Designing a minibinder against a putative bacterial adenylyl-sulfate kinase

The target was a putative adenylyl-sulfate kinase from bacteria, or possibly one domain of it.

Target sequence: MTQHPESAALTGNGRVLWLTGLSGTGKSTLARILDARLRDDGALPVLLDGDELRAAIGDGTAGYDRDGRRRNAWRIARLAALFGNQGHLVIVATMSLFHEIHAWNRFHQPGYLEILLEADLATLAGRDPKGLYRRHAAGDERHVGGLDLAVELPEKPDLRLVTDSGASPADLAERVLAALGRG

Starting binder sequence: SAEEEIKAKARAFAGILSEESLAAFVDFVKEMIEDGDDENVELAKEFLKYLSEELKKKRRRRR

Computed backbone of the complex, before any changes:
Amino acid sequence: MTQHPESAALTGNGRVLWLTGLSGTGKSTLARILDARLRDDGALPVLLDGDELRAAIGDGTAGYDRDGRRRNAWRIARLAALFGNQGHLVIVATMSLFHEIHAWNRFHQPGYLEILLEADLATLAGRDPKGLYRRHAAGDERHVGGLDLAVELPEKPDLRLVTDSGASPADLAERVLAALGRG
Amino acid sequence: SAEEEIKAKARAFAGILSEESLAAFVDFVKEMIEDGDDENVELAKEFLKYLSEELKKKRRRRR
Repeated sequence: MTQHPESAALTGNGRVLWLTGLSGTGKSTLARILDARLRDDGALPVLLDGDELRAAIGDGTAGYDRDGRRRNAWRIARLAALFGNQGHLVIVATMSLFHEIHAWNRFHQPGYLEILLEADLATLAGRDPKGLYRRHAAGDERHVGGLDLAVELPEKPDLRLVTDSGASPADLAERVLAALGRG
Repeated sequence: SAEEEIKAKARAFAGILSEESLAAFVDFVKEMIEDGDDENVELAKEFLKYLSEELKKKRRRRR
């Protein structure tokens, strides 16, 4: 199939899939499953995981105050638009804290699909994959979204995925793929 | 090591991005460094180094 695109920029329409939610909701896990599934279908998505991107470009502002998180959130949004407008299929996994970014995304990201992953705080604290909630409870961590740092999650996402209700990550990925028209 | 991880990330992007997109990404990282907001700009400079190397490789293959 000539439909294996040579780099996604040569395949026509770009799209931006924006996965957001609090720490522990499973954003990176779902993003990796979507990446693998899309590659199995012959796509070449660009995965922008906020934690991994910070490690590669590195300014250390994640886990800091609101201004640092705002700067990082804008970097990710602008990078997603850069690649999406070049024709790439972009998967973003990030904790978006700002309504201004969600609004900007809606107007500037091609084929924008906004997905909010939700779980209640008790479930997130039990999962605690980075030790973040545990360290916050011990007084060793500050600026934790959903606790001592106010969050501005999307008000009207295209999908809400409840990750603490028994659906597997694979089941949730199928819902996203269906919304992309690839299910 | 941190350097090996940065190099691996740059190669991963270059494997997916077209020459045009990779050139735009290089320019984007240069602008981030020039903005001067980062206390630890050395990681970004290393990433830029490896991205730029990958861009040069892509350009040579088109010759």

All structures and effects described here are unverified predictions from a structural model, not measurements.

Mutant 1. Replacing S with F at position 21, in the binder's second helix, was predicted to diminish binding sharply. In the starting design, which served as the parent, S21 lay against the target's H88 and formed a hydrogen bond with it. The mutant could not be placed on the target with confidence. Phenylalanine lacks the hydroxyl and needs much more room, so either the lost bond or crowding could have been responsible. The parent was kept.

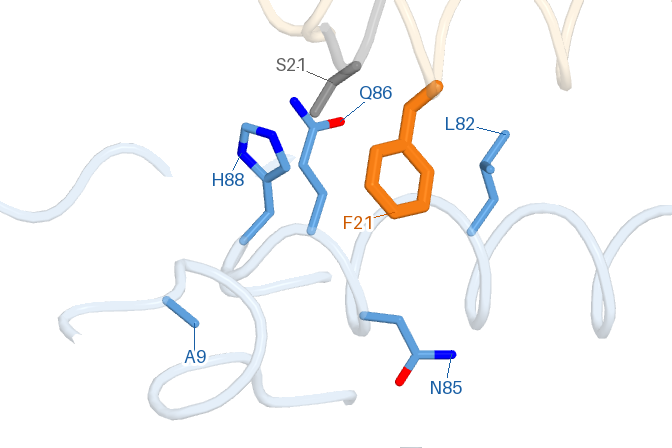
S to F at binder position 21 near the target's L82, N85, Q86 and H88, with the old side chain in gray, the new one in orange and target residues in blue. The close-ups each come from a single predicted structure, whose polar contacts are dashed; the text follows the consensus of the predictions, so the two can differ.

Mutant 2. Two replacements, A to H at position 24 and L to V at position 43, together left predicted binding about the same. In the second helix, H24 rested on the target's L82 just as alanine had. In the third helix, L43 had only grazed the target's A56, I57 and G58, while valine settled against A56. Both sites seemed to have some latitude, but neither replacement was carried forward.

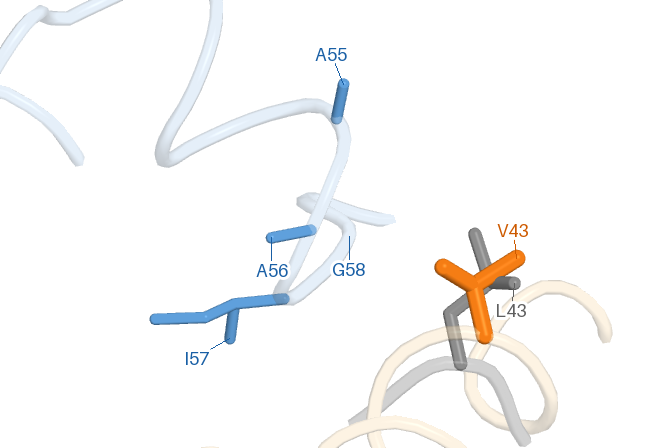
L to V at binder position 43, beside the target's A55, A56, I57 and G58.

Mutant 3. The combination of L to I at position 17 and D to Q at position 37 was predicted to impair binding severely. L17, in the loop after the binder's first helix, had packed against the target's F83 and H88, whereas D37, in the next loop, had hardly reached the target's R75. No reliable bound arrangement emerged. Isoleucine branches closer to the backbone than leucine and may have fitted poorly, although the two effects could not be separated. Both replacements were dropped.

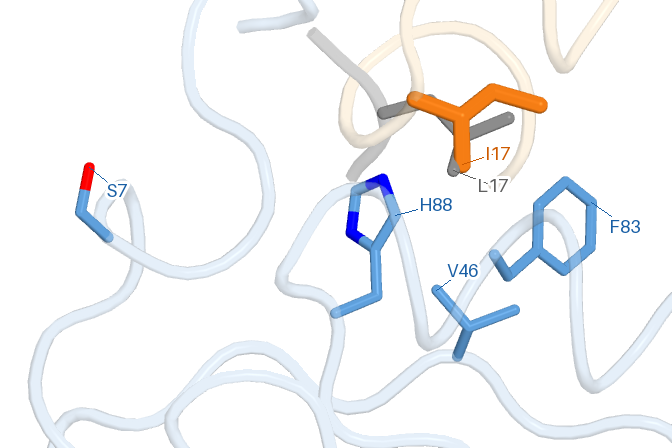
L to I at binder position 17, with the target's S7, V46, F83 and H88.

Mutant 4. On its own, L to Y at position 17 was predicted to diminish binding greatly. Leucine's contacts with the target's F83 and H88 gave way to a complex too uncertain to interpret. An aromatic ring might seem a natural partner for those residues, but tyrosine is longer, more rigid and polar at its tip. The site probably suited the particular shape of leucine, which stayed.

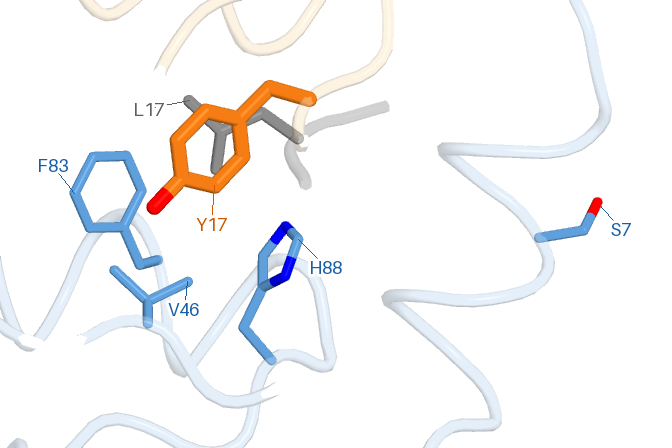
L to Y at binder position 17, near the target's S7, V46, F83 and H88.

Mutant 5. Changing A to Q at position 44, in the third helix, made little difference to predicted binding. Alanine had packed against the target's I57, and glutamine did the same. There was evidently room for a longer, flexible side chain, but it found no additional partner in this model, and the parent remained unchanged.

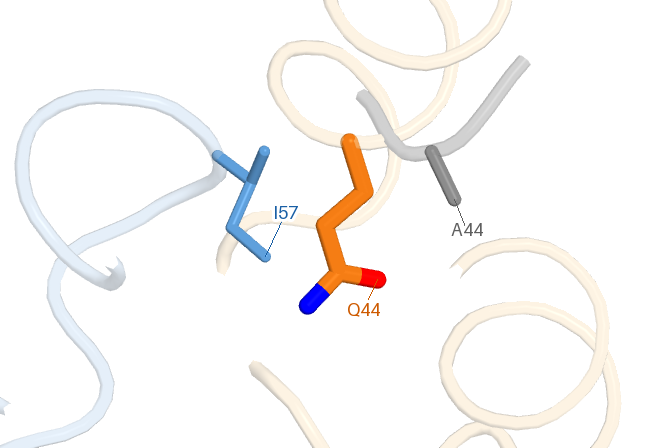
A to Q at binder position 44, next to the target's I57.

Mutant 6. F to R at position 13, in the first helix, was predicted to impair binding heavily. F13 had covered V46 and L48, hydrophobic residues on a strand of the target, and with arginine the binder had no dependable docking position. The likely cost was the loss of a broad nonpolar surface, perhaps compounded by putting a charge against a greasy patch. Phenylalanine was retained.

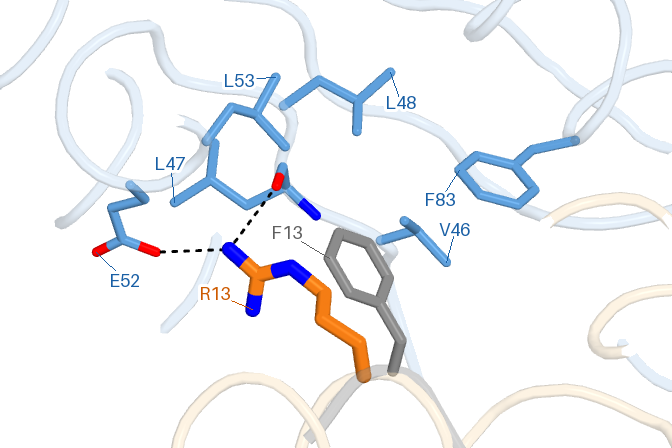
F to R at binder position 13, with the target's V46, L47, L48, E52, L53 and F83.

Mutant 7. Pairing M to S at position 32 with F to Y at position 47 was predicted to diminish binding drastically. From the second helix, M32 had reached the target's I57 and R75, while F47, from the third, had lain on the target's A56 and I57. The mutant's placement was unresolved. Serine would remove most of methionine's nonpolar reach, and tyrosine would add a hydroxyl to a hydrophobic contact. Either or both could have mattered, and the pair was discarded.

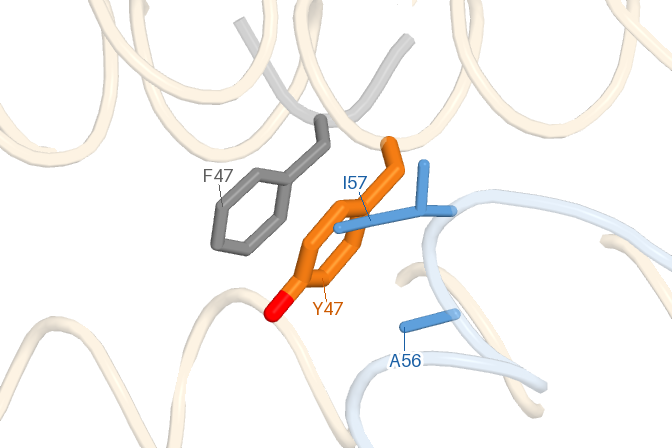
F to Y at binder position 47, beside the target's A56 and I57.

Mutant 8. Trimming I to V at position 16, at the end of the first helix, was predicted to boost binding greatly. Isoleucine had only brushed the target's R39, L44, P45, V46 and H88, whereas valine packed properly against L44 and V46. Nearby, the binder's L17 gained contact with the target's V46, and its S21 gained a hydrogen bond to the target's Q86. Removing one carbon apparently let this part of the binder seat more snugly. This mutant became the parent.

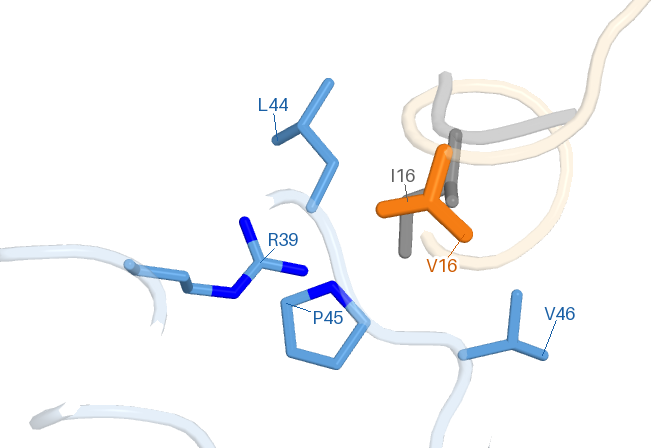
I to V at binder position 16, with the target's R39, L44, P45 and V46.

Mutant 9. With F to Y at position 25 and D to E at position 37, the binder was predicted to suffer a large loss of binding. F25, in the second helix, had nestled against the target's L79 and F83, while D37 had only skimmed the target's T61. The model offered no trustworthy complex. Burying a hydroxyl among nonpolar residues seemed the likelier problem, but the tyrosine was not tested alone. Neither replacement was kept.

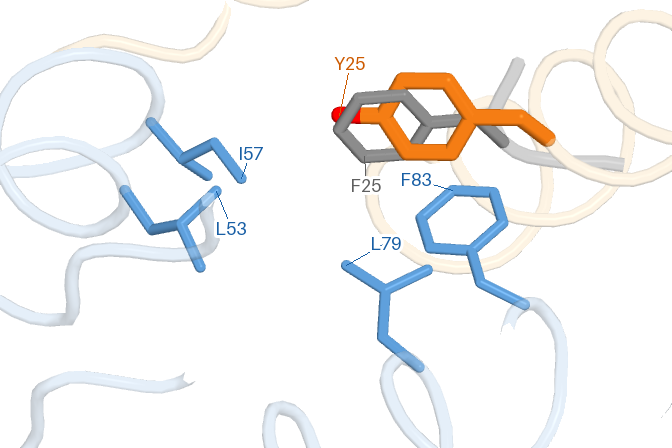
F to Y at binder position 25, near the target's L53, I57, L79 and F83.

Mutant 10. Introducing L to K at position 17 alongside S to M at position 21 was predicted to impair binding profoundly. In the parent, L17 had packed on the target's V46, F83 and H88, and S21 had hydrogen-bonded to the target's Q86 and H88. The mutant had no well-defined binding mode. Lysine would bring charge into a largely nonpolar site, and methionine could not reproduce serine's hydrogen bonds. The individual costs were unknown, and both original residues stayed.

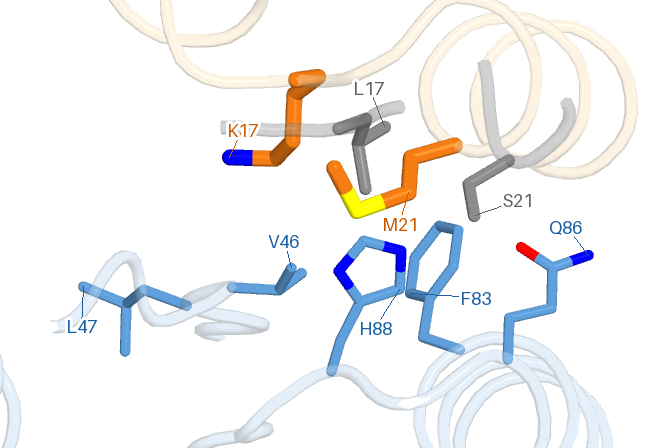
L to K at binder position 17 and S to M at position 21, with the target's V46, L47, F83, Q86 and H88.

Mutant 11. E to D at position 20, together with A to Y at position 44, was predicted to diminish binding. At the start of the second helix, aspartate made only glancing contact with the target's Q86, as glutamate had. A44 had packed on the target's I57 and shared a backbone hydrogen bond with it, but tyrosine lost both interactions and merely grazed the target's L53 and R75. A salt bridge between the binder's D38 and the target's R75 did not compensate. Since flexible glutamine had been tolerated at 44, the rigid ring may have been the difficulty, though it was not isolated. The parent stood.

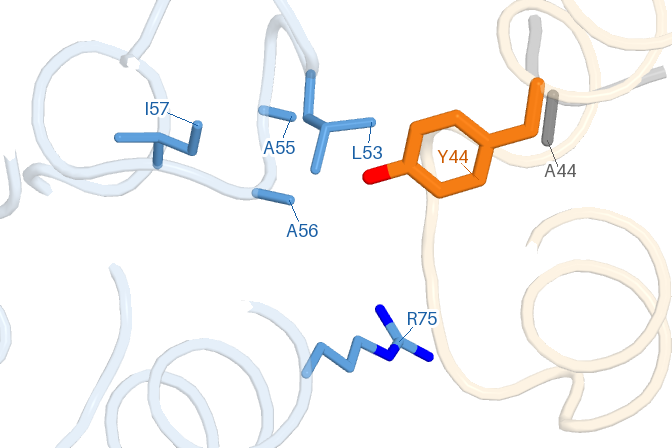
A to Y at binder position 44, with the target's L53, A55, A56, I57 and R75.

Mutant 12. The single replacement of F with L at position 25 was predicted to impair binding markedly. Phenylalanine had touched both L79 and F83 of the target, but leucine kept only F83. The binder's S21 also lost its hydrogen bond to the target's Q86, and its A44 no longer packed on the target's I57. Those more distant losses suggested that the ring helped set the position of the whole binder, so F25 was kept.

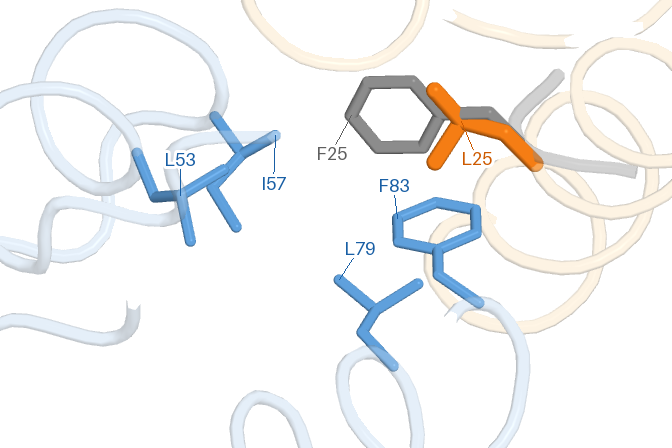
F to L at binder position 25, near the target's L53, I57, L79 and F83.

Mutant 13. One helical turn along, F to L at position 28 was predicted to diminish binding steeply. The ring had lain against the target's R75 and L79, while leucine reached only L79. The binder's K9 gained packing on the target's E52, but the hydrogen bond from binder S21 to target Q86 and the contact of binder A44 with target I57 again disappeared. A flat ring was probably better at spanning both a leucine and the long stem of an arginine. The replacement was set aside.

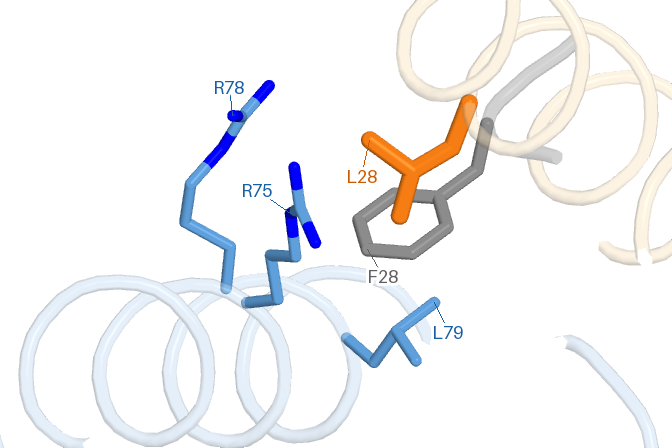
F to L at binder position 28, with the target's R75, R78 and L79.

Mutant 14. Combining E to R at position 20 with A to Q at position 44 was predicted to improve binding. Arginine packed against the target's Q86, which glutamate had scarcely touched. Glutamine preserved the packing on the target's I57 and hydrogen-bonded to its backbone, taking over from alanine's backbone-to-backbone bond. Elsewhere, the binder's N40 gained a hydrogen bond to the backbone of target D59, and its K9 and L43 gained packing on target E52 and A56, respectively. Long side chains with polar tips plausibly suited these sites. Glutamine alone had been neutral, but in a different parent, so the gain could not be assigned to arginine. Both replacements entered the new parent.

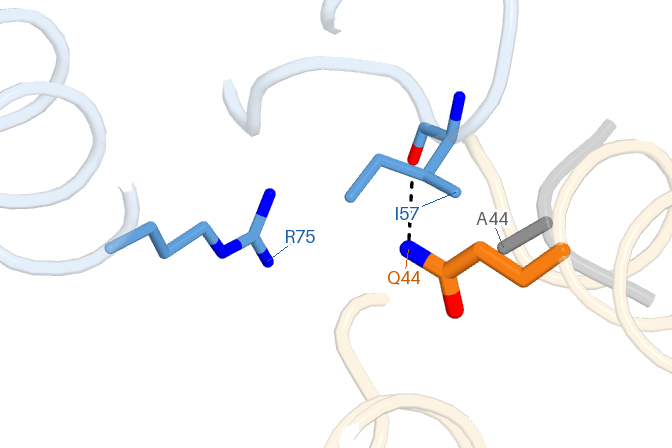
A to Q at binder position 44, with the target's I57 and R75.

Mutant 15. F to V at position 28, accompanied by E to N at position 39, was predicted to impair binding. F28 had packed on the target's R78 and L79, whereas valine made only faint contact with the target's L79 and L82. Loop position 39 remained peripheral, shifting from the target's G60 and T61 toward D59. The binder's S21 lost its hydrogen bonds to target Q86, and its N40 traded a backbone partner on the target, D59, for G58. This again suggested a need for the ring, although the contacts did not explain why the penalty was milder than with leucine. The parent was retained.

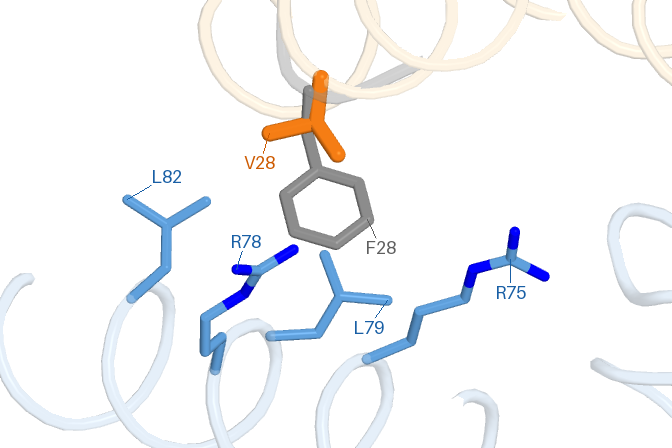
F to V at binder position 28, near the target's R75, R78, L79 and L82.

Mutant 16. Cutting F to A at position 13 was predicted to diminish binding severely. Without the ring that had covered the target's V46 and L48, no convincing complex was obtained. Alanine adds neither charge nor bulk, so this result, taken with the arginine mutant, pointed to the loss of hydrophobic packing itself. The replacement was not adopted.

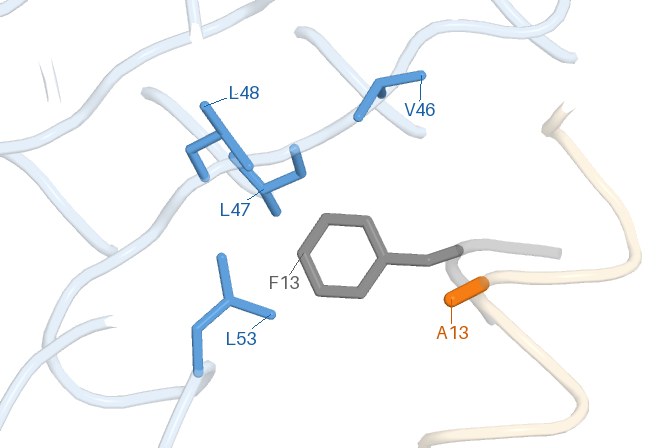
F to A at binder position 13, with the target's V46, L47, L48 and L53.

The best design overall was mutant 14, which carried I to V at position 16, E to R at position 20 and A to Q at position 44. Its interface was modelled with confidence, and it was predicted to bind far better than the starting design.

Final binder sequence: SAEEEIKAKARAFAGVLSERSLAAFVDFVKEMIEDGDDENVELQKEFLKYLSEELKKKRRRRR

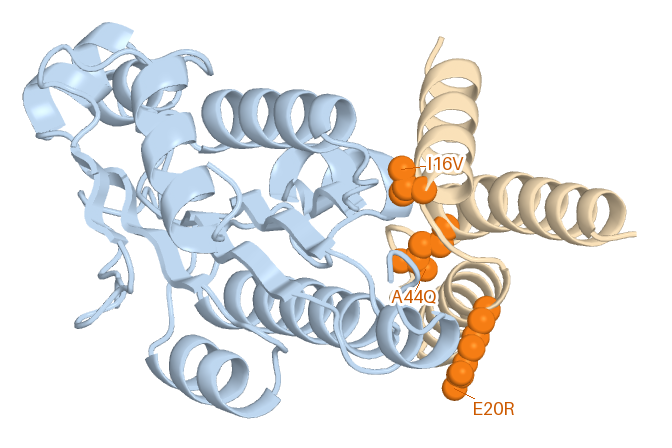
The final complex, with the target in pale blue, the binder in pale orange and the side chains that differ from the start as orange spheres.

For this target, the predictions favored a closely fitted hydrophobic core. Phenylalanine was preferred at binder position 13 over the target's V46 and L48, at 25 against L79 and F83, and at 28 against R78 and L79. Compact valine suited position 16, on the target's L44 and V46, and leucine suited 17, among V46, F83 and H88. The binder's M32 and F47 provided nonpolar cover around the target's I57, though they were only tested together.

Around that core, the predictions favored a small hydrogen-bonding serine at binder position 21, facing the target's Q86 and H88. As a pair, they also favored arginine at 20, along the target's Q86, and glutamine at 44, reaching the backbone of the target's I57. Binder positions 24 and 43 appeared more forgiving. The changes to avoid were giving up the rings at 13, 25 or 28, reshaping L17 and enlarging S21. On the less direct evidence of paired replacements, the predictions also argued against polar groups in the nonpolar contacts and a bulky ring at 44.